Student: The target is a DUF5666 domain-containing protein from Bacteria candidate phyla.

Target sequence: MTNTDKWEKVEMAPTWDFEESSEMIGTFIITEDKVGPNESKMHTFDVEGSIFGVWGNTVLDDRLKQVQPGDKAKIVYVGLEKSEKSGREYKNFEVYRSKKIGKSDES

Starting nanobody, numbered sequentially: QVQLQESGGGLVQPGGSLRLSCAASGFTSSNYIFGWFRQAPGKEREFVAASVTISGSTNYADSVKGRFTISTDNAKNTVYLQMNSLNSGDTAVYYCAAQRLRPGRLSDENGYDYWGQGTQVTVSS

This is the structural model for those sequences.
């Protein structure tokens, strides 16, 4: 029997590049807490059969609280804004949710 | 130990239907992706459908959209592929596969760690 190992390049998980495309539409899968050295959240979406991560921040995390696994959502990057309290820049987002219709037998 | 076992293959006339089953065991969480792939004689194995367990989202190859439906029954640890409106191009060995949830394309067979032995589907008049 010939050994036919399959090899896969080990890469960082793909994340959505909002600078390249300011709008992401996908089905929400899961949020993972405390990812990376900054203990950020990672929100994972299915975008037309490709699984992407979206790094969280205070704004995005808060807006995604209303999005459940299986919901179709739109995330729009609206730009850098400055905090009135700290003066630091942060990325601002809008989040829209679409209702899933007609699902049955899902687990 | 994760195990997958397909069943339900057979001989069917064009336009007919079949439902494939995949009995899954040894999974300890709902963070899995189940997929169906198929391989016709002399061709490379190709993606058919996938289901992301935790969200319930599904994805289909263009050639089967509207005709095939992937579903799961968590109480029975079973994944199904309902195949309708079958034609001769659907003749193949069908494989059930699974992976832990990870970023990447659902259609990429290299992402799937667990595979069944396959079940033959033959569409013939």
């Amino acid at each position: 029997m010939t050994n036919t190992d399959k090899w896969e390049k080990v890469e960082m998980a793909p994340t959505w590049d909002f600078e390249e495309s300011s709008e992401m539409i996908g089905t929400f899968i899961i949020t993972e807490d405390k990812v990376g050295p900054n203990e950020s959240k990672m929100h994972t979406f299915d975008v037309e059969g490709s699984i992407f991560g979206v790094w969280g921040n205070t704004v995005l995390d808060d807006r995604l609280k209303q999005v459940q696994p299986g919901d179709k959502a739109k995330i729009v990057y609206v730009g850098l804004e400055k905090s009135e309290k700290s003066g630091r820049e942060y990325k601002n987002f809008e989040v829209y949710r679409s209702k899933k219709i007609g699902k049955s037998d899902e687990s | 130990q994760v195990q997958l076992q397909e069943s339900g293959g057979g001989l069917v006339q064009p336009g007919g239907s079949l439902r494939l089953s995949c009995a899954a065991s040894g999974f300890t969480s709902s963070n899995y992706i189940f997929g169906w792939f198929r391989q016709a004689p002399g061709k490379e194995r190709e993606f058919v459908a996938a289901s992301v367990t935790i969200s319930g989202s599904t994805n289909y190859a263009d050639s089967v959209k509207g005709r095939f439906t992937i579903s799961t029954d968590n109480a029975k640890n079973t994944v199904y592929l309902q195949m309708n409106s079958l034609n001769s191009g659907d003749t193949a060995v069908y494989y059930c596969a699974a992976q832990r949830l990870r970023p990447g394309r659902l259609s990429d067979e290299n992402g799937y760690d667990y595979w069944g032995q396959g079940t033959q589907v033959t569409v013939s008049s």

Tutor: Every structure and binding outcome here is a computed prediction, not a measurement.

Student: What happens with leucine in place of the nanobody's Arg102 and tryptophan in place of Pro103, both in CDR3?

Tutor: Arg102 grazes the target's Ile51, while Pro103 rests against its Ala13 and Pro14. The pair ranks far lower than the starting design, our reference. No reliable binding pose emerges, and neither substitution can be blamed individually.

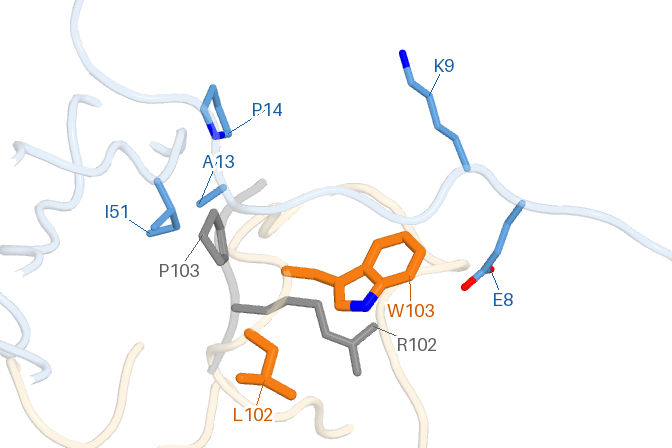
Leucine 102 and tryptophan 103 (orange) replace the old side chains (gray) near target Ala13, Pro14 and Ile51 (blue). Throughout, dashed lines are the polar contacts of just the one model drawn; a bond that most other predictions lack is treated as absent in the text.

Student: And glutamate in place of Ser55, in CDR2?

Tutor: Ser55 lies against target Ile29. The substitution is predicted to be neutral, so serine stays. Glutamate keeps that contact and reaches target Pro69, without evident benefit.

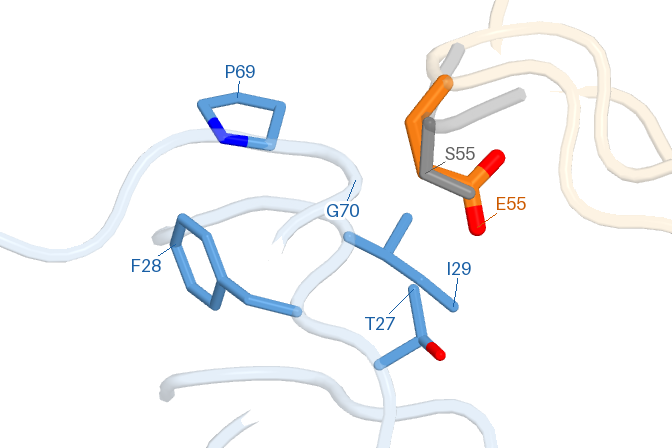
Glutamate in place of Ser55, with target Ile29 and Pro69.

Student: What about aspartate in place of that same serine beside target Ile29?

Tutor: It is expected to be a much weaker binder, with no dependable placement on the target. Charge alone cannot explain this, since glutamate is tolerated. Perhaps the shorter aspartate holds its carboxylate against the hydrophobic surface, whereas glutamate can extend it toward water.

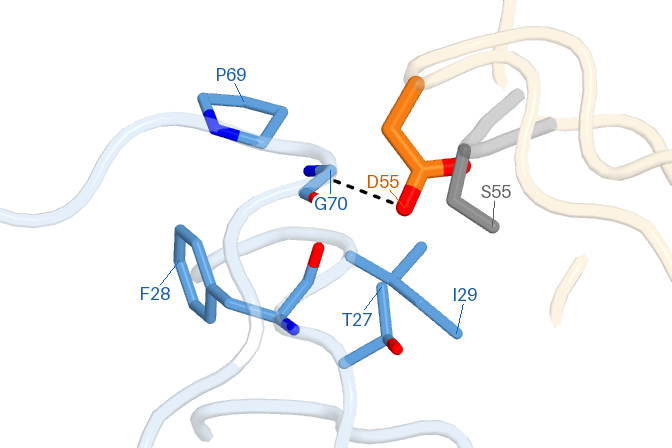
Aspartate in place of Ser55, with target Thr27, Ile29 and Pro69.

Student: How does proline in place of Gly104, in CDR3, fare?

Tutor: Gly104 makes a backbone hydrogen bond with the backbone of target Ile51. Proline is predicted to be severely damaging, and the pose becomes uncertain. It lacks an amide hydrogen and restricts the backbone, either of which could spoil this pairing.

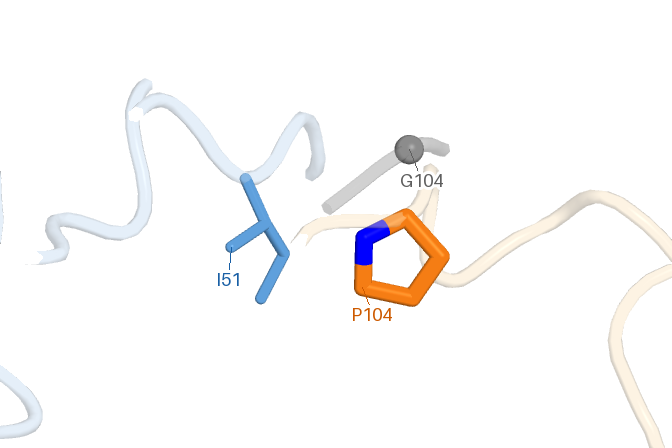
Proline in place of Gly104, overlaid on the reference pose beside target Ile51.

Student: Suppose we have valine in place of Arg102 and asparagine in place of Leu106.

Tutor: Arg102 only brushes target Ile51, but Leu106, also in CDR3, covers target Gly49 and Ile51 and pairs backbones with Gly49. This trial ranks far lower and yields no convincing complex. Losing leucine's hydrophobic cover is a plausible cause, though valine may contribute.

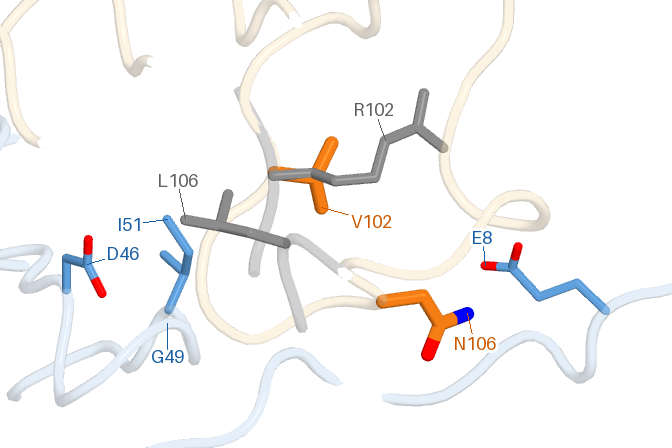
Valine 102 and asparagine 106, overlaid on the reference pose near target Gly49 and Ile51.

Student: What does isoleucine in place of Gly104 do to the pairing with target Ile51?

Tutor: The substitution is predicted to be strongly deleterious, and the pose is too uncertain to show any pairing. A branched side chain may prevent a loop shape that glycine adopts easily.

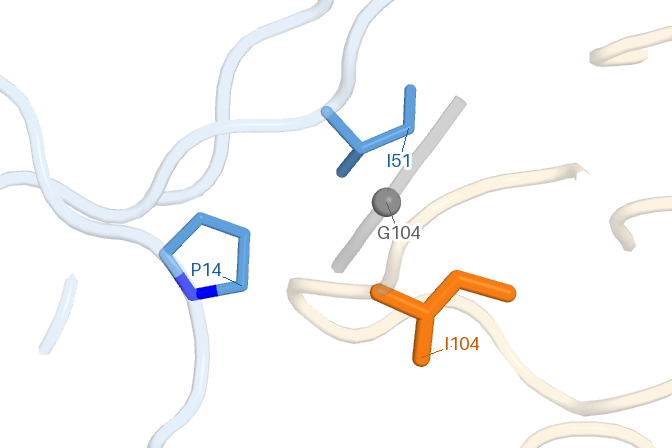
Isoleucine in place of Gly104, with target Pro14 and Ile51.

Student: And alanine in place of Ser55, against target Ile29?

Tutor: That ranks higher and becomes the reference. Alanine touches the same residue, so the gain probably comes from removing a polar hydroxyl beside a hydrophobic side chain while staying small.

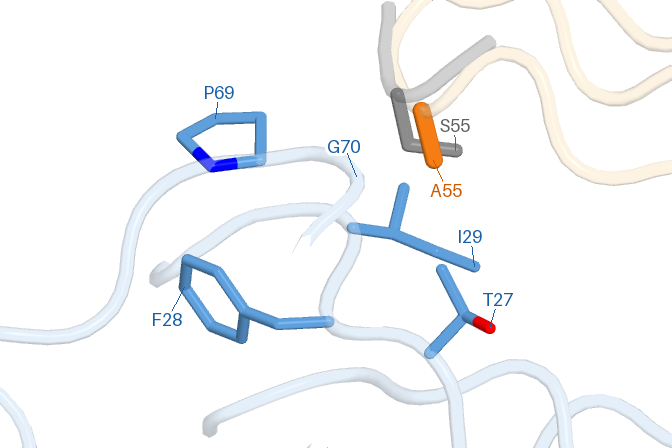
Alanine in place of Ser55, with target Thr27, Ile29 and Pro69.

Student: With Ala55 carried forward, what about arginine in place of Gly104?

Tutor: Glycine still pairs with the backbone of target Ile51. The arginine variant is expected to be a far weaker binder, although it keeps that bond and adds a salt bridge to target Glu8. The contacts don't explain the drop; strain in the loop might.

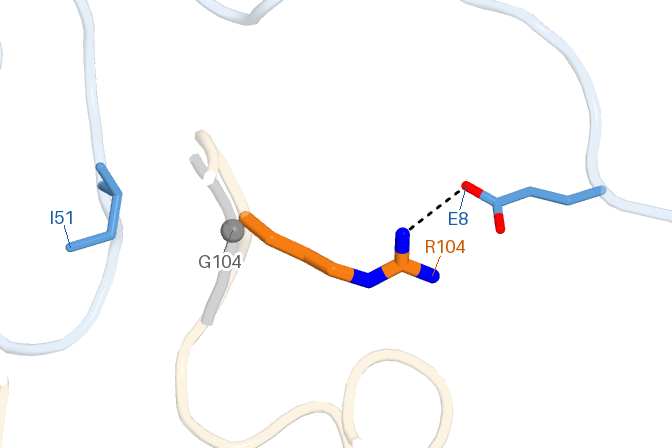
Arginine in place of Gly104, with target Glu8 and Ile51.

Student: Does histidine in place of Gly56, in CDR2, matter?

Tutor: Gly56 has only glancing contact with the target's terminal Glu106 and Ser107. Histidine is predicted to be tolerated, but is not kept. It finds no lasting partner, suggesting that this position is peripheral.

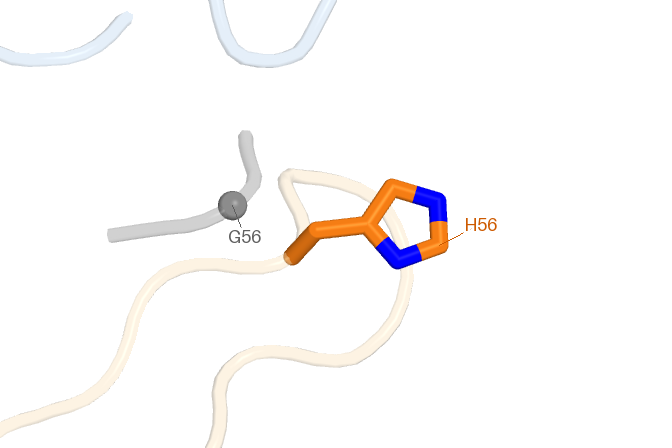
Histidine in place of Gly56, with no target residue close enough to show.

Student: What about serine in place of Asn59?

Tutor: In the reference, this CDR2 asparagine hydrogen-bonds to target Asp46 and to the backbone of target Gly49, which it also leans on. Serine ranks about level, so Asn59 stays. The shorter side chain merely skims target Glu48 and Gly49, so those bonds seem to add little, perhaps because water can replace them.

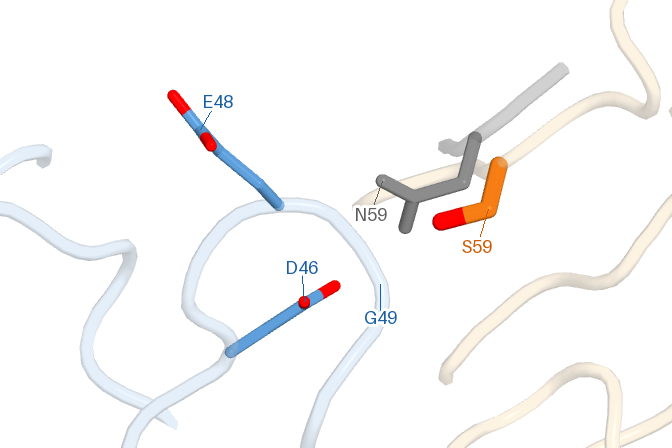
Serine in place of Asn59, with target Asp46, Glu48 and Gly49.

Student: How about valine in place of Thr53, in CDR2, with proline in place of Gln99, in CDR3?

Tutor: Neither original residue consistently touches the target. The pair is predicted to be highly damaging, leaving no trustworthy pose. Direct contacts offer no explanation, but either residue could support the shape of its loop.

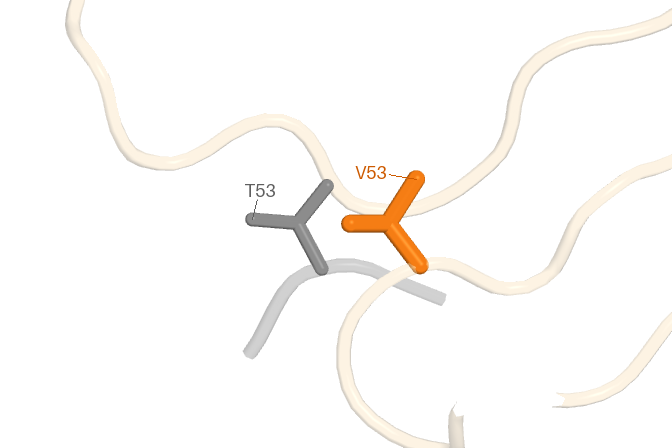
Valine in place of Thr53, with no target residue near enough to draw.

Student: And tyrosine in place of Gly104, the backbone partner of target Ile51?

Tutor: It ranks far lower. The backbone bond survives, and the nanobody's Pro103 even gains contact with target Ile51. With proline, isoleucine, arginine and tyrosine all costly here, the loop probably needs glycine's flexibility or small size.

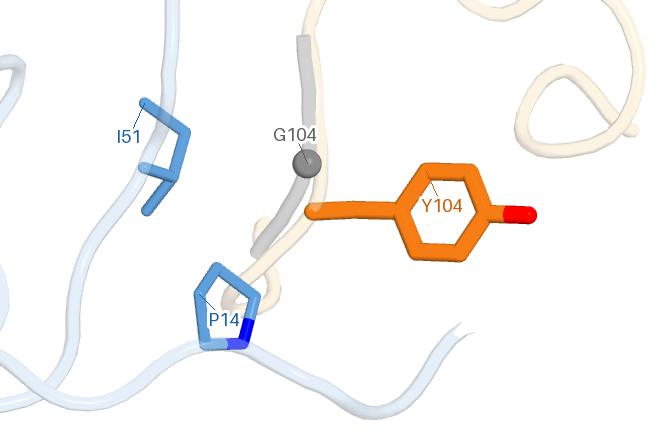
Tyrosine in place of Gly104, with target Pro14 and Ile51.

Student: What follows from tyrosine in place of Ala55?

Tutor: Alanine's methyl group sits against target Ile29. Tyrosine is predicted to be very deleterious, and the nanobody cannot be placed with confidence. Its rigid ring may not fit a space that flexible glutamate can adapt to.

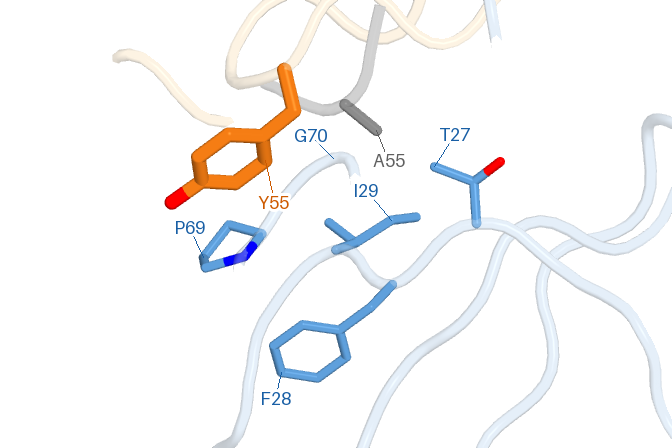
Tyrosine in place of Ala55, with target Ile29, Pro69 and Gly70.

Student: What about tyrosine in place of Pro103 and tryptophan in place of Leu106?

Tutor: Pro103 meets target Ala13 and Pro14, and Leu106 meets target Gly49 and Ile51. The result is expected to be a much weaker binder, without a credible pose. Either ring might crowd the interface, but this trial cannot say which.

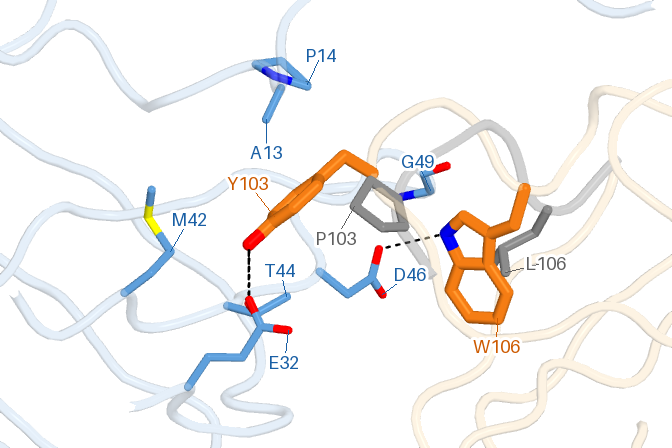
Tyrosine 103 and tryptophan 106, with target Ala13, Pro14, Asp46 and Gly49.

Student: And threonine in place of Ser57, in CDR2?

Tutor: Ser57 touches target Thr27 and hydrogen-bonds to target Asp46. Threonine is predicted to be neutral, leaving the reference unchanged. Both contacts persist, presumably because it offers the same hydroxyl group.

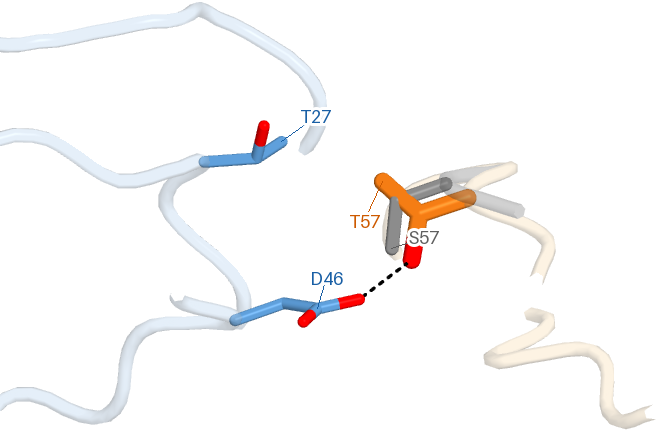
Threonine in place of Ser57, with target Thr27 and Asp46.

Student: What about arginine in place of Pro103 and tyrosine in place of Leu106?

Tutor: Again, proline rests on target Ala13 and Pro14, and leucine on target Gly49 and Ile51. This pair is predicted to be advantageous and becomes the reference. Arg103 hydrogen-bonds to target Thr15 and the backbones of Ala13 and Pro14, while lying against the target's Ala13, Pro14, Ile51 and Phe52. Tyr106 preserves leucine's contacts, including the backbone bond, and adds packing and a hydrogen bond with target Asp46. The nanobody's Ser57 also settles against Asp46, while its Asn59 loses its hydrogen bonds to the target.

Both new side chains combine a packing surface with a polar tip, which probably suits this mixed patch, though neither can take the credit alone.

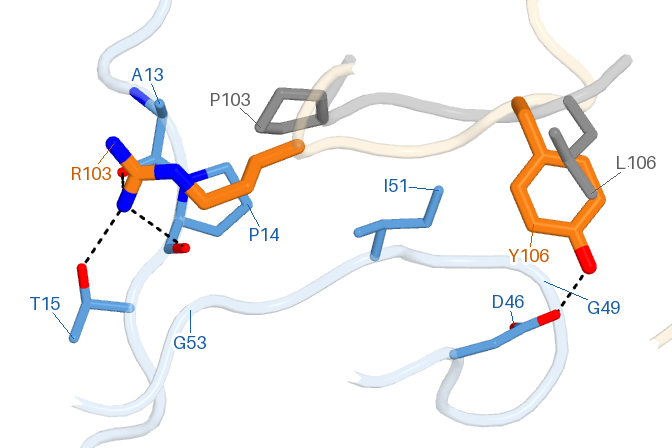
Arginine 103 and tyrosine 106, with target Ala13, Pro14, Thr15, Asp46 and Ile51.

Student: On that reference, how do histidine in place of Ala55 and methionine in place of Gly104 fare?

Tutor: Ala55 contacts target Ile29, and Gly104 pairs with target Ile51. The trial ranks far lower, with no well-defined pose. Earlier trials make the loss of glycine a likely cause, but histidine's ring could also fit poorly.

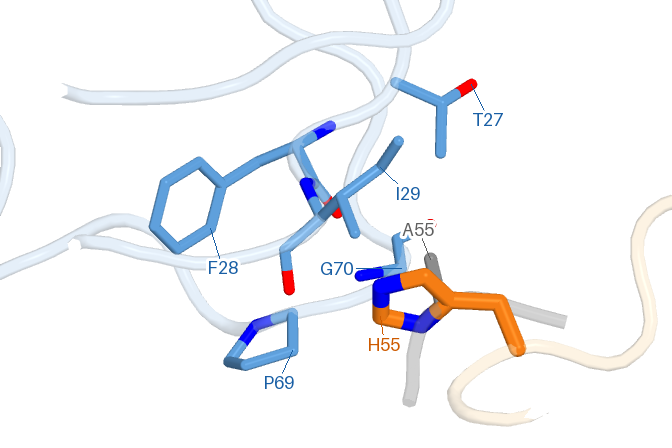
Histidine in place of Ala55, with target Thr27, Ile29 and Pro69.

Student: And methionine in place of both Ala55 and Leu101?

Tutor: These approach target Ile29 from CDR2 and CDR3, respectively. The combination is predicted to be strongly deleterious. Both methionines still touch Ile29, and Met55 also reaches target Thr27 and Gly70. However, the nanobody's Val52, Ile54 and Ser57 lose their packing against target Ile29, Pro69 and Thr27, respectively. One or both longer side chains may push CDR2 out of position.

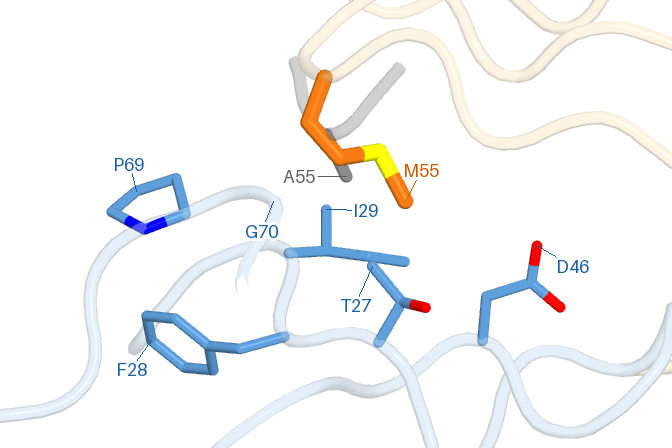
Methionine in place of Ala55, with target Thr27, Ile29 and Gly70.

Student: Which design is best overall?

Tutor: The one with alanine in place of Ser55, arginine in place of Pro103 and tyrosine in place of Leu106. It ranks far higher than the start, and its interface is confidently predicted.

Final sequence: QVQLQESGGGLVQPGGSLRLSCAASGFTSSNYIFGWFRQAPGKEREFVAASVTIAGSTNYADSVKGRFTISTDNAKNTVYLQMNSLNSGDTAVYYCAAQRLRRGRYSDENGYDYWGQGTQVTVSS

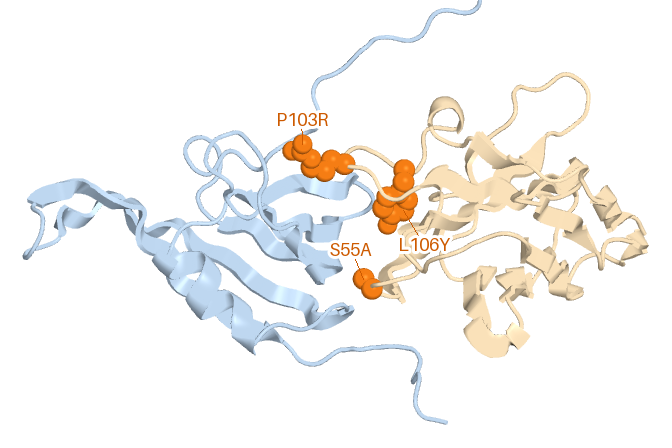
The final complex, with the target pale blue, the nanobody pale orange and the substituted side chains as orange spheres.

Student: So what does this target want from a binder?

Tutor: The predictions favor compact hydrophobic packing around target Ile29, supplied by the nanobody's Val52, Ile54, Leu101 and a small Ala55. They favor backbone pairing with target Ile51 and Gly49 through nanobody positions 104 and 106, with glycine retained at 104. A small hydroxyl-bearing residue at 57 suits target Asp46, and Arg103 with Tyr106 adds packing and hydrogen bonds at the target's Ala13 to Thr15 loop and at Asp46.

Nanobody positions 56 and 59 look more forgiving. The predictions disfavor replacing Gly104, or putting aspartate or tyrosine at 55, and the paired trials suggest caution with bulk around target Ile29 and with residues that may shape the loops. An added contact seems useful only when the surrounding fit survives.